The target is the DNA-binding protein YbaB from Actinomycetes.

Target sequence: MAQTADRDGNRALRARLDDVYGQYQRLRSDLDQIQRRLTDLRATAESADGLIRATVGPRGQLVDLHLDRHIHRDLDPTELSREIVATTAAAAAKATAEIERLMAGYLPADSGPMRFLRDDDLGSLLSRQDAAVREAGRDGE

Starting binder: MSYSSSLFFLLLFFLHQVQARFAEKLKEIYEEIRDSPGLSEEEKEELMERARRIMEEENEYIKEMIEKFKKVL

Predicted starting complex, target first:
């Protein structure tokens, strides 16, 4: 039996809303994973002699520092300070490299987020973003 | 050795692009619902309200994600 235009139109519009919501939820899952992996990221480096080990978080912030029990026998305070700074910098460089590797997995042209963005010109989206959010908010009143 | 604001800005720009593209898709559907000749006023109101709720949920999620990235980067 033929369906009325009202029923077919309603089902088509519902399906489009469900599809857009599904796209949003898949993208949300990817973004949640990126956020968790960045939050948990740690990178560790050692000094050349193995007497210093530094661990940093995503900002390069020092979160753990280990000094050999007898390091004072090998390094005076000025040398120790320099080696701590150098080791911490090496750990930060590793953290940066790991973040770049992580983001590269989500920025390739065929990734879900990038496919979602490719449907339109990048420059024009900034202008439409402001208009679309404001219009949707007013209509929702 | 700290991360530059470039990485945070790039990620913020990316999130805003996602938000804009999603809002554009929902706005197109919202307008099609509003202008549909075949839907009753009750059907239009229901579907437009659903579209509005989806938009609000997405906007709130993006706000929360921006704040989480601020804490990490």

All structures and changes in binding reported here are predicted, not measured.

## Design 1

In Glu24Arg/Arg52Gln/Lys70Glu, binder Glu24 starts near the like-charged target Asp120, Arg52 has no stable contact, and Lys70 grazes target Arg59. Predicted binding resembles that of the running best, the starting binder. No new side chain holds a contact, so the repulsion removed is probably minor.

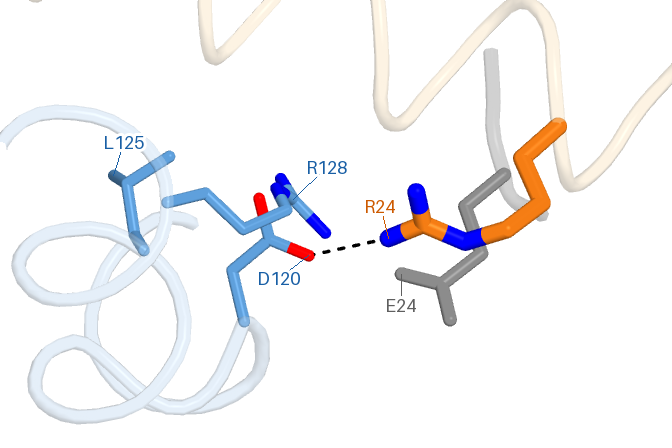
Glu24Arg with target Asp120, Leu125 and Arg128, showing the old side chain in gray, the new in orange and the target in blue. Only one of the repeated predictions is pictured each time, with dashes for its possible hydrogen bonds; the text counts only contacts that most of the models share.

## Design 2

Glu57Asp shortens a residue that hydrogen-bonds to target Tyr21 and Tyr24 and salt-bridges to Arg28. The mutation appears to have no effect on predicted binding. The pose shifts and only the salt bridge survives, suggesting the tyrosine contacts are dispensable.

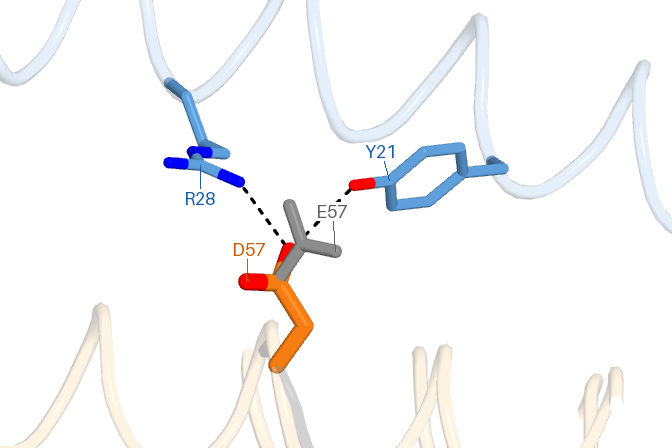
Glu57Asp with target Tyr21 and Arg28, the old binder overlaid on the new pose.

## Design 3

Glu32Asp trims a residue that touches target Leu13 and pairs with Arg16. Against the running best, the variant ties on predicted affinity. Asp32 loses Leu13 but keeps the salt bridge, which may be enough.

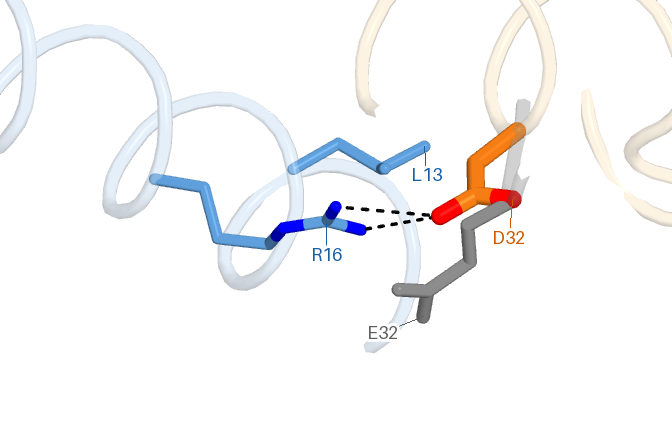
Glu32Asp with target Leu13 and Arg16.

## Design 4

In Ile29Met/Glu58Arg/Tyr61Leu, Ile29 starts against target Arg16 and Leu17, and Glu58 against Tyr24. Tyr61 spans target Tyr24, Arg28, Leu31 and Asp32, hydrogen-bonding to Asp32 and the Arg28 backbone. Binding-wise, the variant is predicted to be impaired. Met29 adds target Leu13, but Arg58 only skims Tyr24, and Leu61 loses Leu31, Asp32 and the hydrogen bonds. Losing the tyrosine's ring and hydroxyl is a plausible cause, though not isolated.

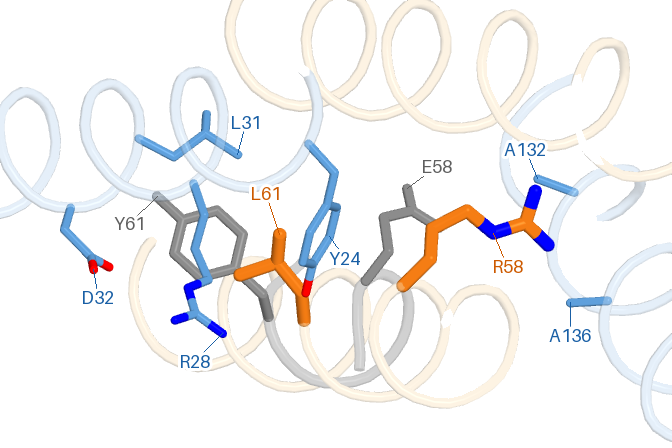
Tyr61Leu and Glu58Arg with target Tyr24, Arg28, Leu31 and Asp32.

## Design 5

Lys25Gln neutralizes a residue that hydrogen-bonds to target Gln23, touches Phe116 and pairs with Asp119. The binder is expected to bind just as tightly. Gln25 merely brushes Gln23, so the lysine's contacts seem to contribute little.

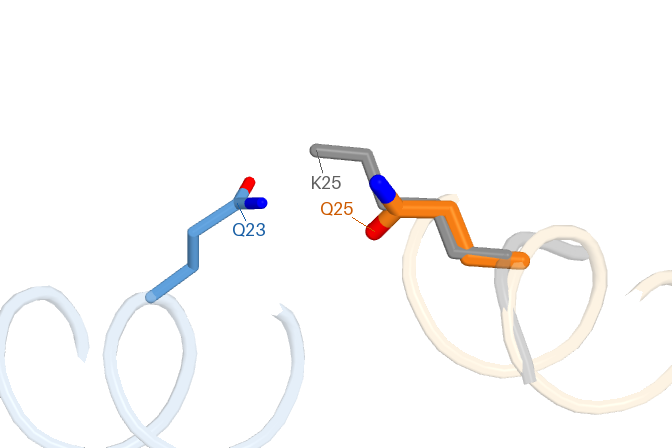
Lys25Gln with target Gln23, the old binder overlaid on the new pose.

## Design 6

Phe13Ala removes a ring lying against target Leu122 and Leu126. Computed binding resembles that of the running best. The pose shifts and Ala13 grazes target Gln129 and Ala132, suggesting the ring is not essential.

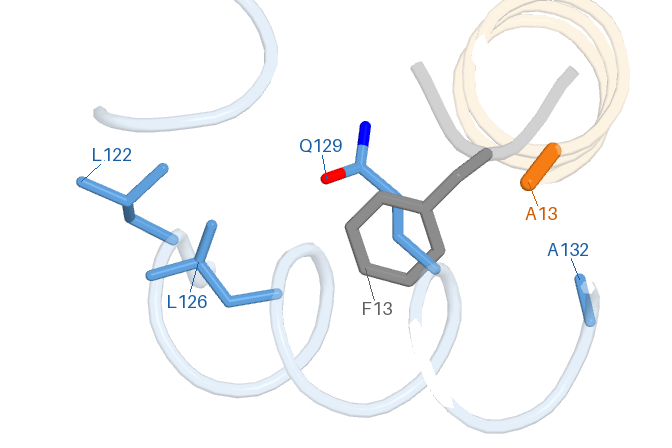
Phe13Ala with target Leu122, Leu126, Gln129 and Ala132.

## Design 7

Phe14Tyr adds a hydroxyl to a ring resting on target Pro113 and Leu117. It appears to improve predicted binding and becomes the running best. Tyr14 lightly touches target Leu27 and Leu107 instead, and binder Ser4 meets target Arg59. These contacts do not clearly explain the gain.

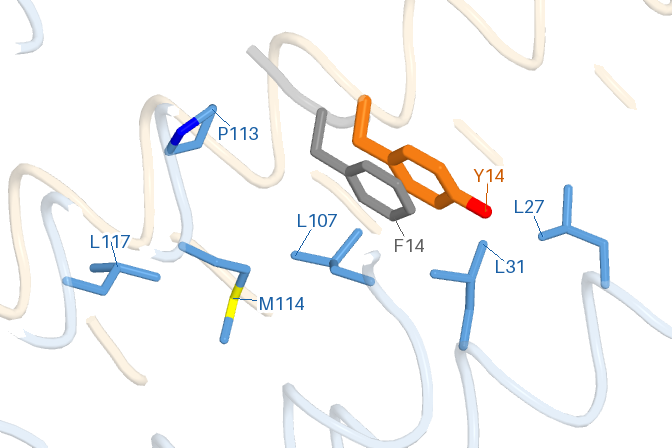
Phe14Tyr with target Leu27, Leu107, Pro113 and Leu117.

## Design 8

In Ala51Ile/Phe69Tyr/Val72Ile, Ala51 starts just within reach of target Leu17. Phe69 lies against target Leu31, Ile34, Gln35 and Leu38, and Val72 against Leu38, Thr39 and Pro58, with a backbone hydrogen bond to Arg59. Against the running best, the variant loses heavily on predicted affinity. The pose shifts: Ile51 presses on Leu17, Tyr69 keeps only Gln35, and Ile72 gains Gln35 but leaves Leu38 and Pro58. A hydroxyl may suit Phe69's largely nonpolar site poorly, or the combined bulk may displace the helix.

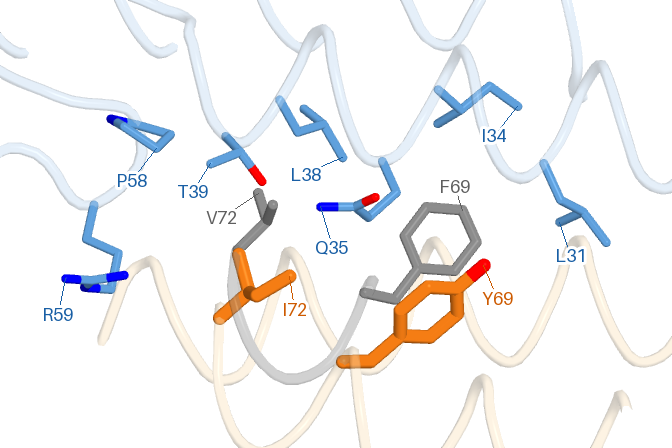
Val72Ile and Phe69Tyr with target Leu31, Ile34, Gln35, Leu38, Thr39 and Pro58.

## Design 9

In Met1Ser/Ser6Arg/Leu73Phe, Met1 starts without a stable contact, Ser6 touches target Phe116, and Leu73 touches Leu38. Binding-wise, the variant is predicted to be improved, and it becomes the running best. Ser1 makes a backbone hydrogen bond to target Asp120, and Phe73 keeps Leu38. Arg6 stretches along target Phe116, Leu117 and Asp120, hydrogen-bonding to the Phe116 and Leu117 backbone. Its length and hydrogen-bond donors plausibly help, though no mutation is isolated.

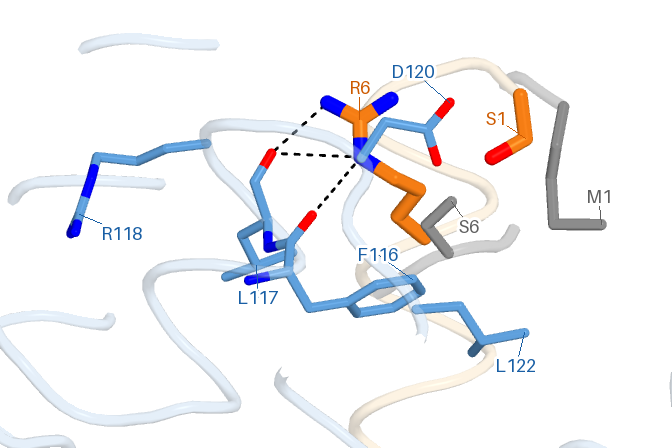
Ser6Arg and Met1Ser with target Phe116, Leu117 and Asp120.

## Design 10

Arg6Asn/Phe13Tyr/Phe69Ser replaces that arginine, along with Phe13, now against target Leu125, Leu126 and Gln129, and Phe69, against Ile34 and Gln35. The binder is expected to bind much less tightly. Asn6 only hydrogen-bonds to target Asp120, Tyr13 moves to Pro113, and Ser69 scarcely reaches Gln35. As in design 8, a large drop accompanies a more polar residue at binder position 69, although losing Arg6 may also matter.

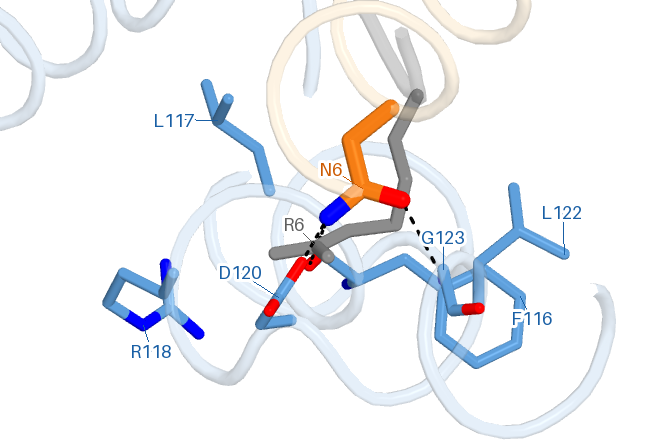
Arg6Asn with target Phe116, Leu117 and Asp120.

## Design 11

Leu10Ala shrinks a residue touching target Pro113, Phe116 and Leu117. Predicted binding resembles that of the running best, so the mutation is not kept. Ala10 retains only Pro113. Binder Leu11 gains target Met103, and Tyr14 gains Leu31 and Leu107, perhaps compensating.

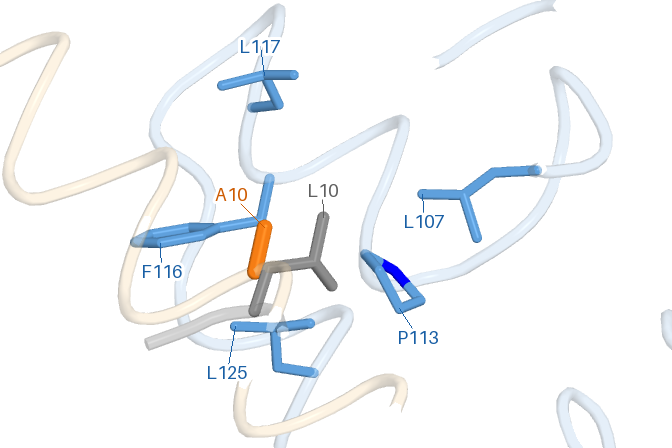
Leu10Ala with target Pro113, Phe116 and Leu117.

## Design 12

In Leu7Ile/Glu32Asp/Val72Ala, Leu7 starts among target Leu38, Ile99, Met103 and Leu117, Glu32 at Leu13 and Arg16, and Val72 at Leu38, Thr39, Pro58 and Arg59. The combination appears to impair predicted binding. Ile7 keeps only Ile99, Asp32 its salt bridge, and Ala72 its backbone bond to Arg59. Since Glu32Asp alone was neutral, lost nonpolar contact at binder position 7 or 72 is the likelier cause.

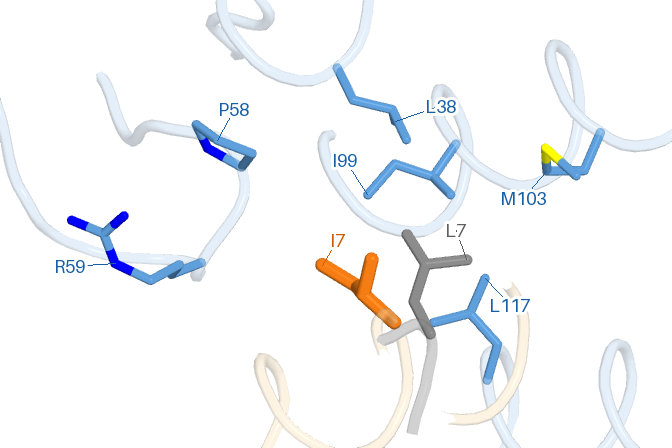
Leu7Ile with target Leu38, Ile99, Met103 and Leu117.

## Design 13

In Leu10Ala/Glu58Ile/Val72Ile, Leu10 starts against target Pro113, Phe116 and Leu117, Glu58 against Tyr24, and Val72 against Leu38, Thr39, Pro58 and Arg59. The variant wins on predicted affinity and becomes the running best. Ala10 keeps only Pro113, while both isoleucines retain their predecessors' partners. Leu10Ala alone was neutral, so added nonpolar surface at binder position 58 or 72 may be responsible. Val72Ile by itself is thus unlikely to explain design 8.

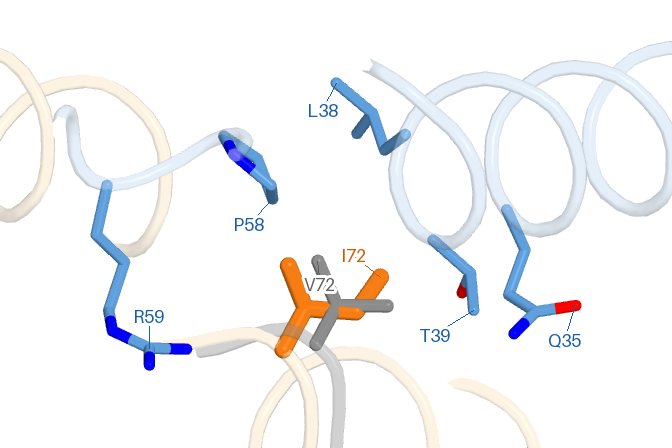
Val72Ile with target Leu38, Thr39, Pro58 and Arg59.

## Design 14

In Asp35Asn/Glu43Gln/Arg50Tyr, Asp35 starts without a stable contact, Glu43 hydrogen-bonds to target Asn10, and Arg50 touches Leu17 and pairs with Asp18. Binding-wise, the variant is predicted to be unchanged. Asn35 stays free and Gln43 skims target Asp6 and Asn10. Tyr50 lies along target Arg14, Leu17 and Asp18 and hydrogen-bonds to Asp18, apparently a fair exchange for the salt bridge.

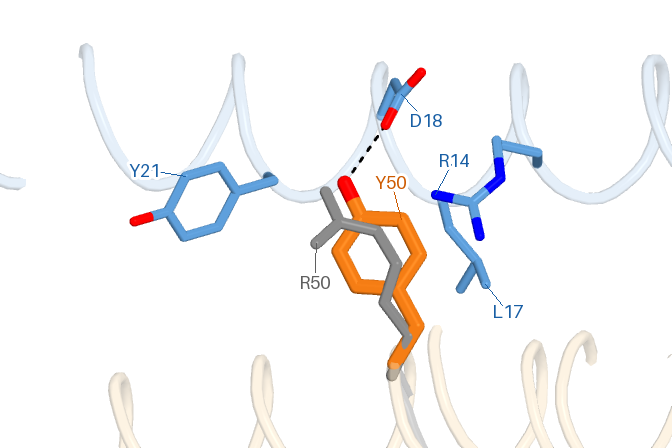
Arg50Tyr with target Arg14, Leu17 and Asp18.

## Design 15

In Ser5Thr/Leu7Ile/Arg50Tyr, Ser5 starts without a stable contact, Leu7 touches target Ile99, Met103 and Leu117, and Arg50 meets Leu17 and Asp18. The binder is expected to bind just as tightly. Thr5 stays free, Ile7 loses only Leu117, and Tyr50 again bonds to Asp18. Tolerance of Leu7Ile here points toward Val72Ala in design 12, though the backgrounds differ.

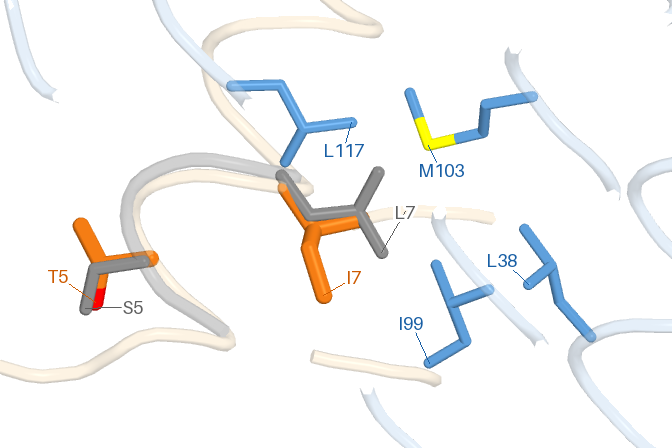
Leu7Ile and Ser5Thr with target Ile99, Met103 and Leu117.

## Design 16

In Tyr3Phe/Arg21Trp/Ile58Met, Tyr3 starts against target Thr96, Ile99, Glu100 and Leu117, Arg21 against Arg134, and Ile58 against Tyr24. Modelled binding resembles that of the running best. Trp21 switches to target Gln23, while Phe3 and Met58 keep the same partners, suggesting that nonpolar contact suffices at both sites.

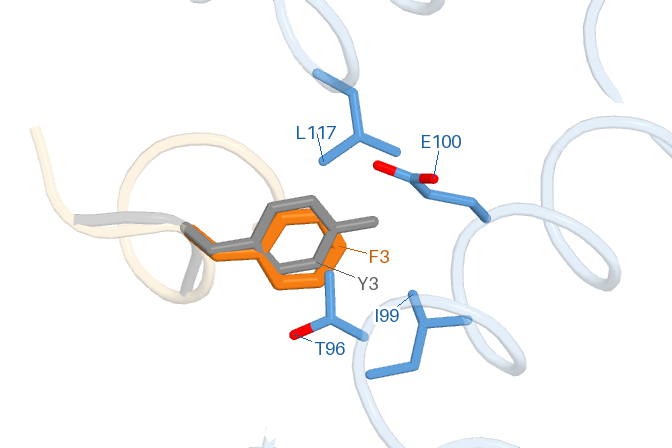
Tyr3Phe with target Thr96, Ile99, Glu100 and Leu117.

## Design 17

In Gln17Ser/Val18Ser/Glu24Lys, Gln17 starts against target Asp130 and Val133, Val18 against Leu27, and Glu24 without a stable contact. The combination appears to have no effect on predicted binding. Ser17 grazes target Gln129, Ser18 grazes Leu27, and Lys24 stays free, so the lost contacts seem minor.

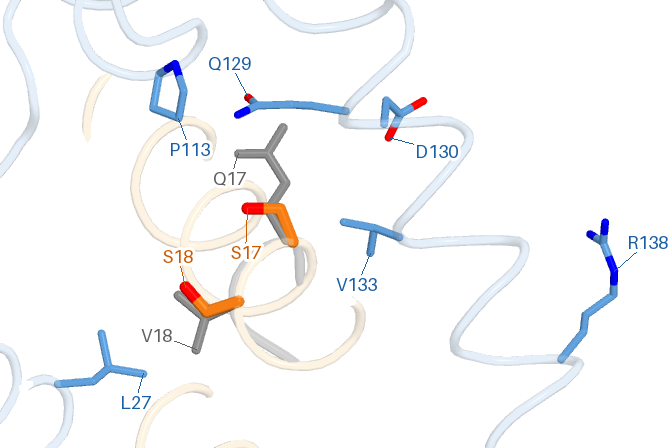
Gln17Ser and Val18Ser with target Leu27, Gln129, Asp130 and Val133.

## Final design

Design 13 is the overall best, carrying Met1Ser/Ser6Arg/Leu10Ala/Phe14Tyr/Glu58Ile/Val72Ile/Leu73Phe. It is predicted to bind far better than the start, with a confidently modelled interface.

Final binder: SSYSSRLFFALLFYLHQVQARFAEKLKEIYEEIRDSPGLSEEEKEELMERARRIMEEINEYIKEMIEKFKKIF

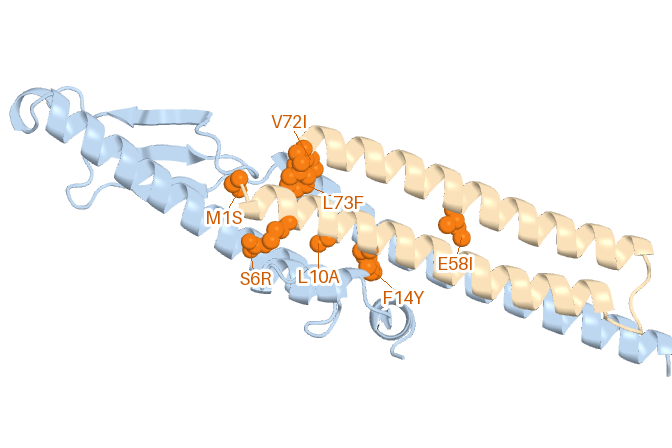
The final complex, with the target in pale blue, the binder in pale orange and mutated side chains as orange spheres.

On the binder's first helix, the predictions favor an aromatic residue at position 3 and leucine or isoleucine at 7, both against target Ile99. They favor Tyr14 near target Leu27, Leu31 and Leu107, the only gain traced to a single mutation, and probably a long hydrogen-bond donor such as Arg6 at the target's Leu117 backbone.

On the second helix, they favor Tyr61 across target Tyr24, Arg28, Leu31 and Asp32, isoleucine or methionine at binder position 58 against Tyr24, Phe69 against Ile34 and Leu38, and Ile72 against Leu38, Thr39 and Pro58. These preferences rest on combined mutations.

Binder positions 17, 18, 21, 24 and 25 appear permissive, and either arginine or tyrosine at 50 can engage target Asp18. The predictions argue against a polar residue at binder position 69, shrinking position 72, or giving up Tyr61's ring and hydroxyl.